Interviewer: The target is a response regulator from an unclassified Bradyrhizobium, possibly just one domain of it.

Target sequence: MGQGTPIAPTNPLAGKRILIVEDEYFLADDLADEFRRLGADVIGPVSEVVEAQKALQLGRPIDAALLDINLRSEMIFPFARALRELDIFFIFTTGYDKTSIRPEFADVPLWEKPLDIRAFTEGVAELLKGR

Starting binder: SESVEIAESMLEVIEFLAENASKAILKIYYEDFVEMFERLIEESDDEEEIELFEEELEELKEIYEEAVN

A model of the two together, with the target as the first chain:
């Protein structure tokens, strides 16, 4: 009676550090809880870019950042460039009314709100495979 | 005003980055923030705001120059 069949990983984000930059309090909490359920270390959530930049400088390496572009955009886009300079993977979330993404970020994964929290976090986990 | 708050946030970020970040990261923010200050100055009709933003832009430049030299 063999028990050798592998069990799918229960923590697909184990060992991953995820920064959440989101100013909607309950959404930020729901995202953090679900990422933690998948095994991630969540940095933040933070609701301001200055706090996100401090976390970047003071913390351990970040494997991915989730950036709400509806947060003050004049601060989000310089932060995204900083992540790119550091070769840190990031994605954007955006509100239902999709205002334009700067052309320089056209290749960045984008999810529209309202988010299906499980589908979103599983999608992020899939994007992080092999990273 | 919202413009004043944005300007203060830019200085706070630059001050932090000058102390804590690489020159490459600092330069990314600096270039965007100079352009944002210039826009705030151009768009303001309030002479006291303009003077404040001009002073803050000069402070931004001084912080940057000190950090990269």
């Amino acid at each position: 009676m063999g028990q050798g069949t592998p069990i799918a990983p229960t923590n697909p984000l184990a060992g991953k550090r995820i920064l959440i930059v989101e100013d909607e309090y309950f959404l930020a909490d729901d995202l953090a809880d679900e990422f933690r359920r998948l095994g991630a270390d969540v940095i933040g959530p933070v609701s301001e870019v200055v706090e996100a930049q401090k976390a970047l400088q003071l913390g351990r390496p970040i494997d991915a950042a989730l950036l709400d572009i509806n947060l003050r955009s004049e601060m989000i886009f310089p932060f995204a460039r900083a992540l790119r300079e550091l070769d840190i993977f990031f994605i954007f979330t955006t509100g239902y009314d999709k205002t334009s993404i700067r052309p320089e970020f056209a290749d960045v994964p984008l999810w529209e709100k309202p988010l299906d929290i499980r589908a979103f976090t599983e999608g992020v986990a899939e994007l992080l495979k092999g990273r | 005003s919202e413009s004043v708050e944005i300007a203060e946030s830019m200085l706070e970020v630059i001050e932090f980055l000058a102390e804590n970040a690489s020159k490459a990261i600092l330069k990314i923010y600096y270039e965007d923030f100079v352009e944002m200050f210039e826009r705030l100055i151009e768009e303001s009709d309030d002479e006291e705001e303009i003077e404040l933003f001009e002073e803050e832009l000069e402070e931004l430049k001084e912080i940057y120059e000190e950090a990269v030299n």

Designer: Every structure and binding effect discussed here is predicted by computation, not measured.

Interviewer: What does Ser9Lys do in the binder's first helix?

Designer: It scores above the starting design and becomes the reference, our running best. Serine hydrogen-bonds to the target's Arg72, whereas lysine forms a salt bridge with Glu48 and lies against Met75. A long hydrocarbon stem with a positive tip probably suits that pair.

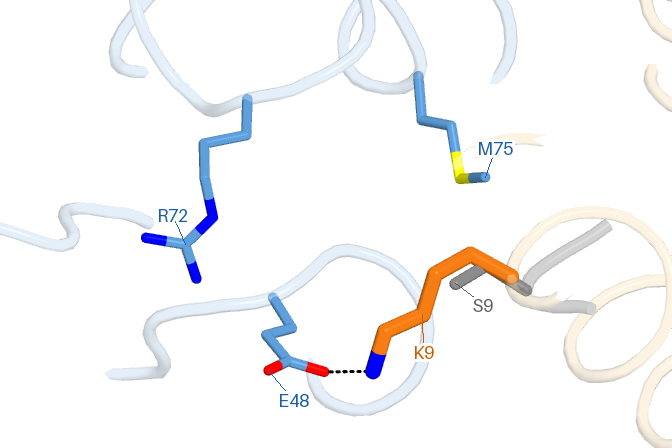
Ser9Lys near the target's Glu48, Arg72 and Met75, with the old side chain gray, the new one orange and target residues blue. Here and below, any dashes link polar atoms that lie close in one sampled model; the description keeps to bonds found in a majority of the models.

Interviewer: And Lys9Arg + Phe33Met + Met36Leu?

Designer: This mutant scores below the reference. Arginine keeps the bridge to the target's Glu48 but leaves Met75 and approaches the positive Arg72. In the second helix, Met33 still meets Met75, and Leu36 meets Glu74. Repulsion may contribute, but the mutations aren't separated.

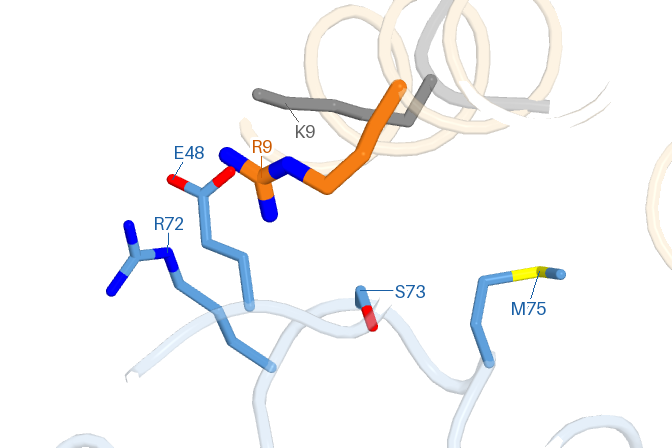
Lys9Arg with the target's Glu48, Arg72, Ser73 and Met75.

Interviewer: What about Glu12Tyr + Ala21Tyr + Ile25Arg?

Designer: It scores far below, and the binder cannot be placed reliably. Ile25 originally nestles against the target's Ala82, Glu85 and Leu86, while Glu12 and Ala21 only graze the surface. Arginine may fit that largely nonpolar patch poorly, though either tyrosine could also interfere.

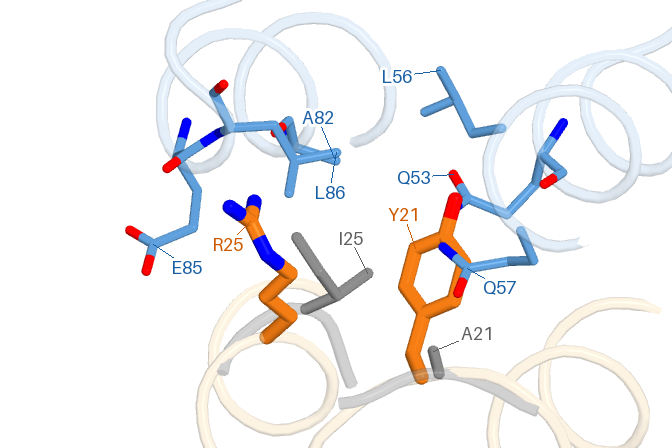
Ile25Arg and Ala21Tyr overlaid on the earlier pose, with the target's Gln53, Leu56, Gln57, Ala82, Glu85 and Leu86.

Interviewer: How does Glu5Ser fare?

Designer: It scores about level, so Glu5 stays. Neither side chain makes lasting contact with the target here.

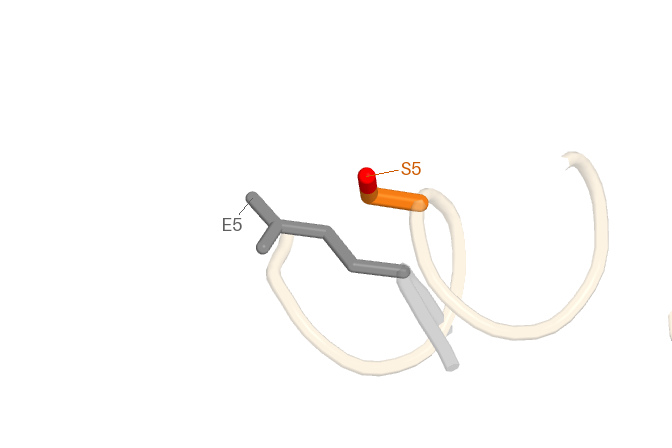
Glu5Ser, with no target residue close enough to draw.

Interviewer: And Tyr29Ile, in the second helix?

Designer: That scores below the reference. Tyrosine hydrogen-bonds to the target's Gln53 and rests against Pro78 and Phe79. Isoleucine keeps only Pro78, presumably lacking both the reach and the polar tip.

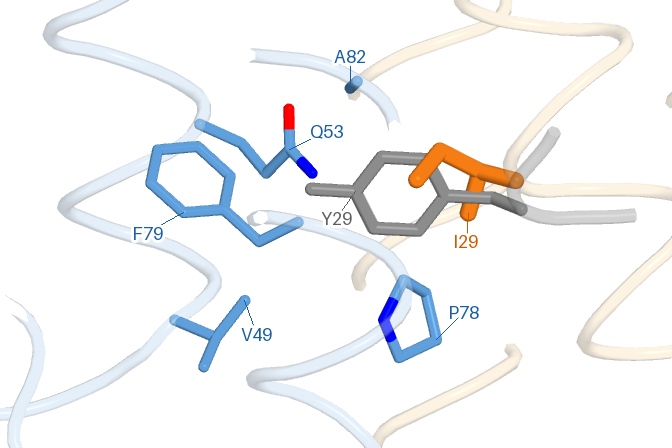
Tyr29Ile among the target's Val49, Gln53, Pro78, Phe79 and Ala82.

Interviewer: What happens with Met10Phe + Ala21Val?

Designer: The pair scores below. Position 10 trades the target's Met75 for Glu74, a less natural partner for a nonpolar ring, and Val21 in the loop meets Gln53. Elsewhere contacts shuffle, with the binder's Arg39 losing its salt bridge to Glu74. Either mutation could be responsible.

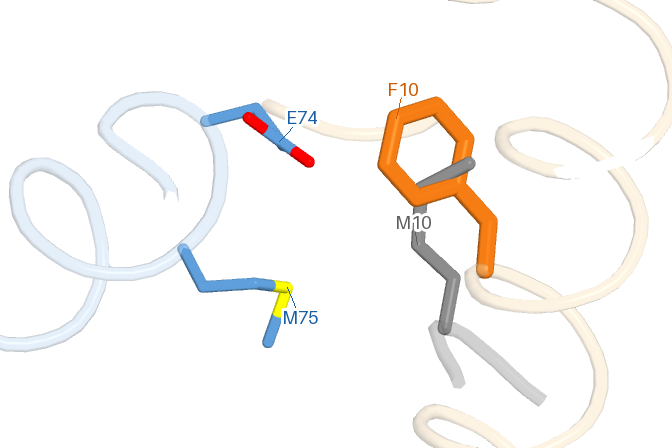
Met10Phe beside the target's Glu74 and Met75.

Interviewer: And Ile6Thr + Phe53Leu?

Designer: This mutant scores above the reference and replaces it. Threonine sits against the target's Ser73, as isoleucine does, and its hydroxyl may suit that polar loop better. Binder position 53, in the third helix, has no stable target contact either way. The contacts don't settle which mutation helps.

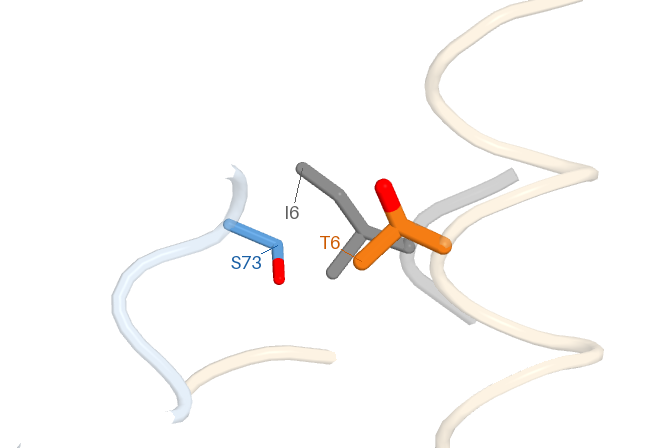
Ile6Thr beside the target's Ser73.

Interviewer: What does Thr6Ile + Phe33Leu give?

Designer: It scores far below. Position 6 leaves the target's Ser73 and only skims Arg72. Leucine still meets Met75, though with less surface to offer than a ring, and the binder's Phe16 loses Leu58. The blame can't be divided.

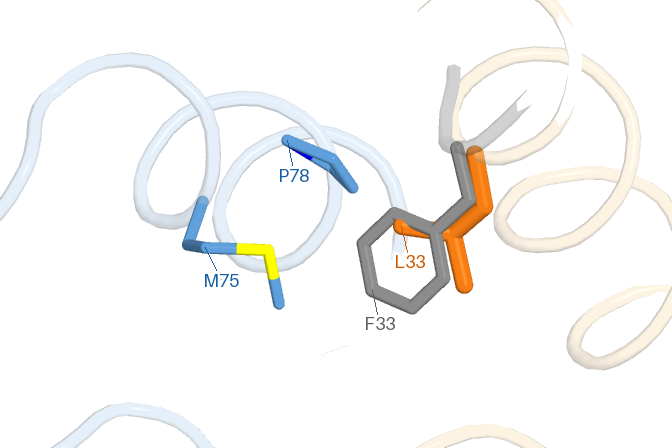
Phe33Leu with the target's Met75 and Pro78.

Interviewer: And Asn20Tyr, at the end of the first helix?

Designer: Tyrosine scores below asparagine. It settles against the target's Leu58, where asparagine only brushes Gln57 and Leu58. That added contact doesn't explain the drop.

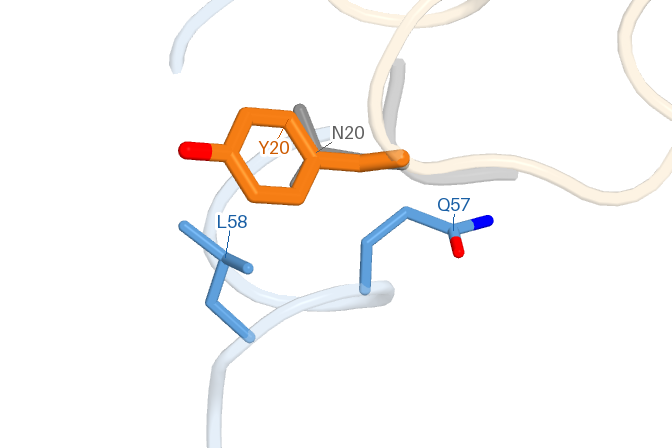
Asn20Tyr near the target's Gln57 and Leu58.

Interviewer: What about Thr6Ile + Met36Glu + Leu53Phe?

Designer: Together they score far below the reference. Glu36 puts a negative charge beside the target's Glu74, which likely repels it. Position 6 again loses Ser73, and the binder's Phe53 stays off the interface. Both mutants restoring Ile6 fare badly, which hints at a preference for threonine without isolating it.

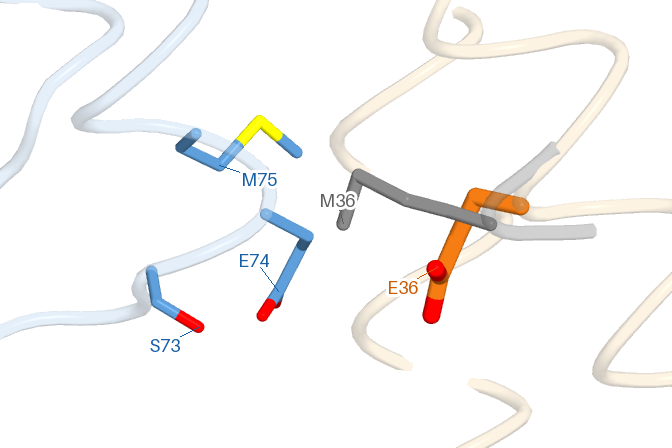
Met36Glu with the target's Ser73, Glu74 and Met75.

Interviewer: How does Val13Ile do?

Designer: It scores above and is carried forward. Valine touches the target's Val50 and Met75, while isoleucine touches Val49 and Val50. Covering that nonpolar pair may be the benefit, although the binder's Phe33 loses Met75.

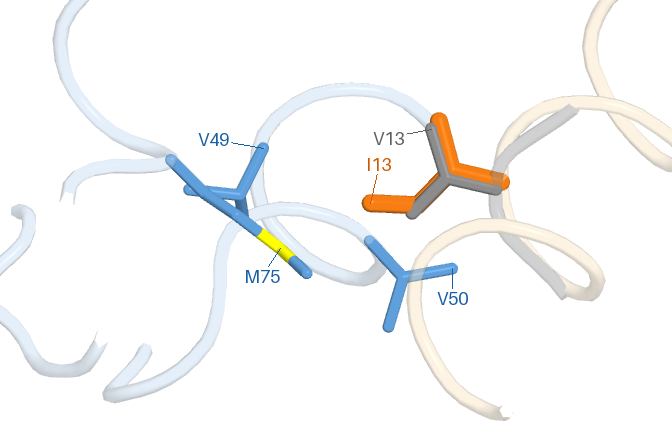
Val13Ile with the target's Val49, Val50 and Met75.

Interviewer: And Ile13Val + Leu17Val + Arg39Lys?

Designer: This scores above too, making it the reference. Val13 now holds the target's Val49 and Val50, so those contacts don't require isoleucine. Val17 keeps Gln53, Lys39 gives up arginine's bridge to Glu74, and the binder's Phe33 and Met36 both gain Met75. Smaller side chains may let the helices settle better, but no single mutation earns the credit.

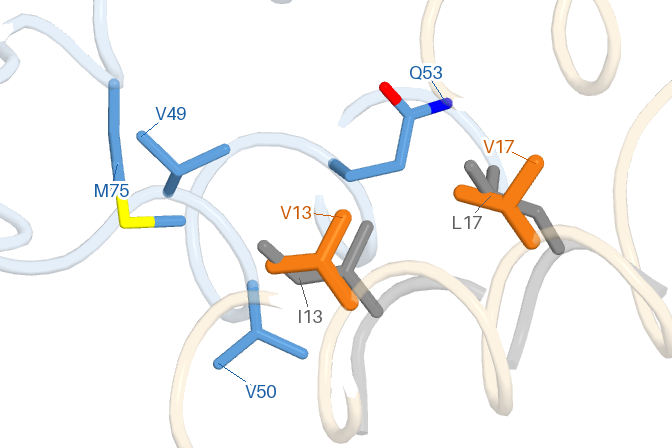
Ile13Val and Leu17Val with the target's Val49, Val50, Gln53 and Met75.

Interviewer: What does Tyr29Trp do?

Designer: Tryptophan scores below tyrosine. It preserves the hydrogen bond to the target's Gln53 and most of the packing, but loses Ala82. The binder's Val13 also loses Val49, and Thr6 its hydrogen bond to Ser73. With isoleucine falling short too, tyrosine seems the best fit in size and shape.

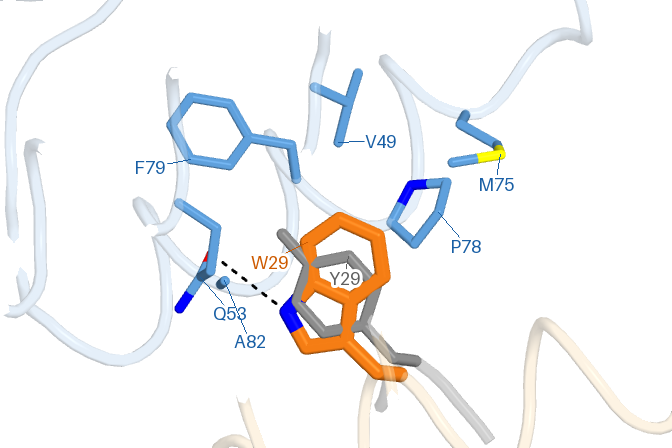
Tyr29Trp among the target's Val49, Gln53, Met75, Pro78, Phe79 and Ala82.

Interviewer: And Ile28Met?

Designer: It scores below the reference. Both side chains lie against the target's Arg81 and Glu85, but the binder's Ala24 and Ile25 lose Glu85, and Lys9 loses Glu48. A new salt bridge from Asp32 to the target's Arg102 apparently doesn't compensate. The stiffer isoleucine may seat the helix better.

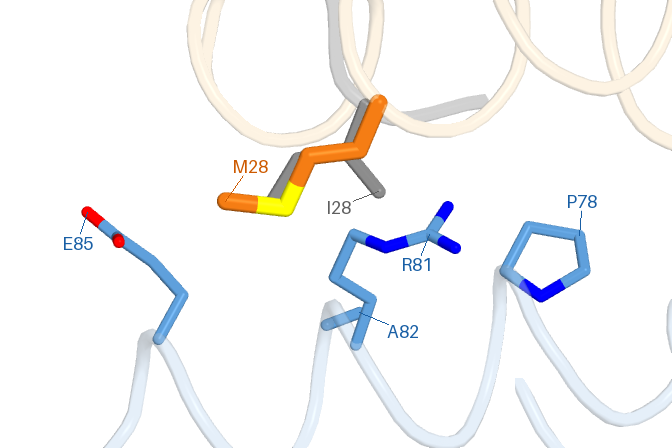
Ile28Met with the target's Pro78, Arg81, Ala82 and Glu85.

Interviewer: What about Glu5Asp?

Designer: The two score about the same, and Glu5 remains. In this reference it forms a salt bridge with the target's Arg72, which the shorter aspartate doesn't maintain. That bridge seems to add little.

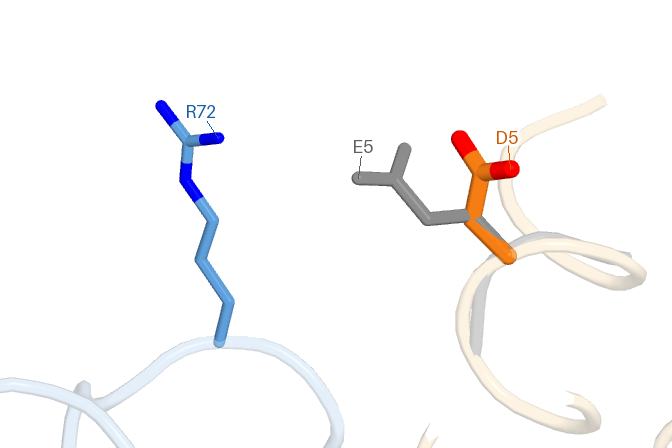
Glu5Asp near the target's Arg72.

Interviewer: And Lys9Phe?

Designer: Phenylalanine scores below lysine. The ring leans on the target's Arg72, giving up both the Glu48 bridge and the Met75 contact. Bulk alone appears to be no substitute for those.

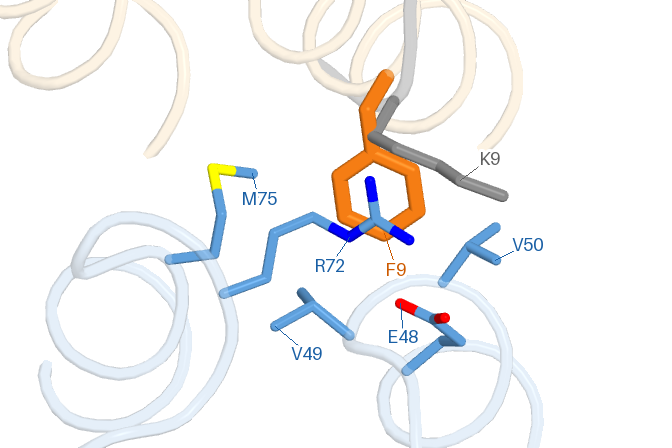
Lys9Phe with the target's Glu48, Val49, Val50, Arg72 and Met75.

Interviewer: How does Met10Asp fare?

Designer: It scores below the reference. Methionine rests against the target's Met75, which the short, charged aspartate hardly reaches. Nearby, the binder's Glu5 loses Arg72, Thr6 its bond to Ser73, and Lys9 its contact with Met75, suggesting that this end of the helix loosens.

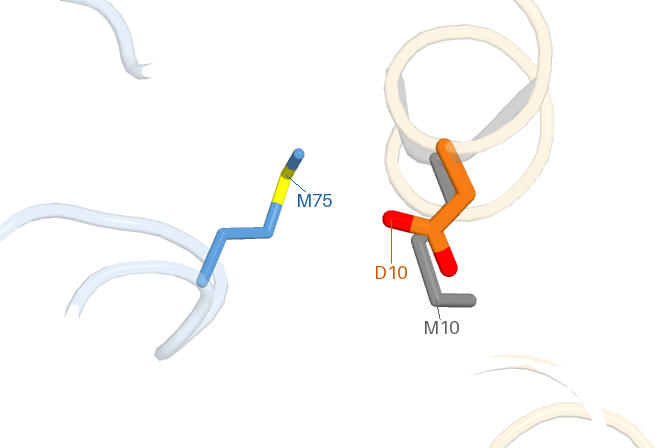
Met10Asp beside the target's Met75.

Interviewer: And Lys9Arg + Asp32Leu + Met36Ile?

Designer: That mutant scores far below. Arg9 loses the target's Glu48 and comes near the like-charged Arg72. Leu32 still touches Pro78 and Arg81 but cannot form aspartate's salt bridge with the latter, and Ile36 leaves Met75. Any of these could contribute.

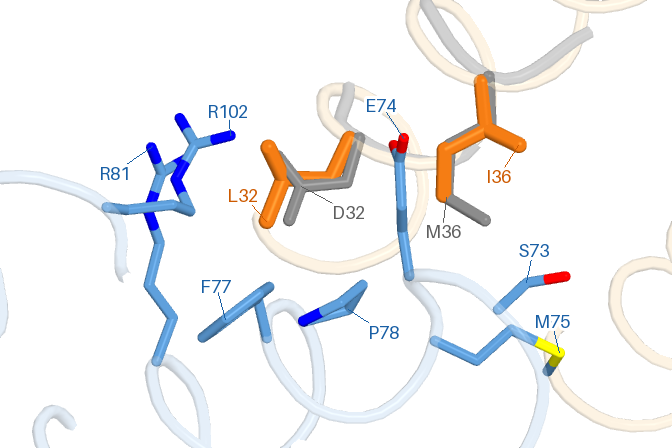
Asp32Leu and Met36Ile with the target's Ser73, Glu74, Met75, Phe77, Pro78, Arg81 and Arg102.

Interviewer: Which design is best overall?

Designer: The one carrying Ile6Thr + Ser9Lys + Leu17Val + Arg39Lys + Phe53Leu. It scores far above the start, and its interface is predicted with confidence.

Final binder: SESVETAEKMLEVIEFVAENASKAILKIYYEDFVEMFEKLIEESDDEEEIELLEEELEELKEIYEEAVN

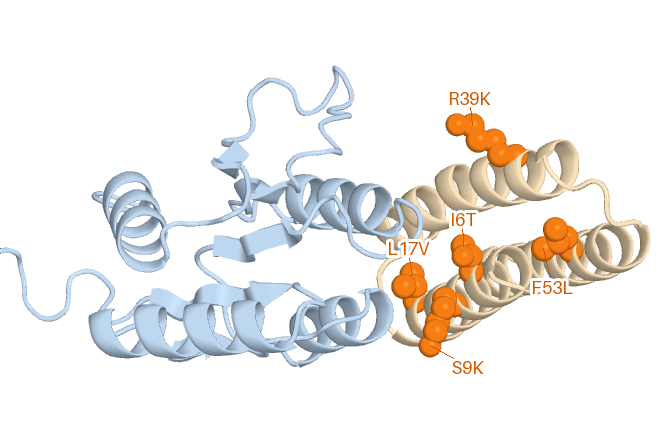
The final complex, with the target pale blue, the binder pale orange and side chains that differ from the start as orange spheres.

Interviewer: So what does this target want from a binder?

Designer: The predictions favor a largely nonpolar face across two helices, with a few well-placed polar groups. On the binder's first helix, that means lysine at 9 for the target's Glu48 and Met75, methionine at 10 for Met75, and valine or isoleucine at 13 for Val49 and Val50. Phe16 and Val17 cover the area around the target's Gln53.

On the second helix, they favor tyrosine at 29, bonding to the target's Gln53 amid Val49, Pro78, Phe79 and Ala82, and isoleucine at 28 against Arg81 and Glu85. Evidence from combined mutations also supports the binder's Thr6 by Ser73, Ile25 by Ala82, Asp32 paired with Arg81, and Phe33 and Met36 around Met75. Position 5 is tolerant.

They disfavor aspartate at 10, phenylalanine at 9, tyrosine at 20, and isoleucine or tryptophan at 29. More tentatively, avoid arginine at 9 beside the target's Arg72, and an acid at 36 beside its Glu74.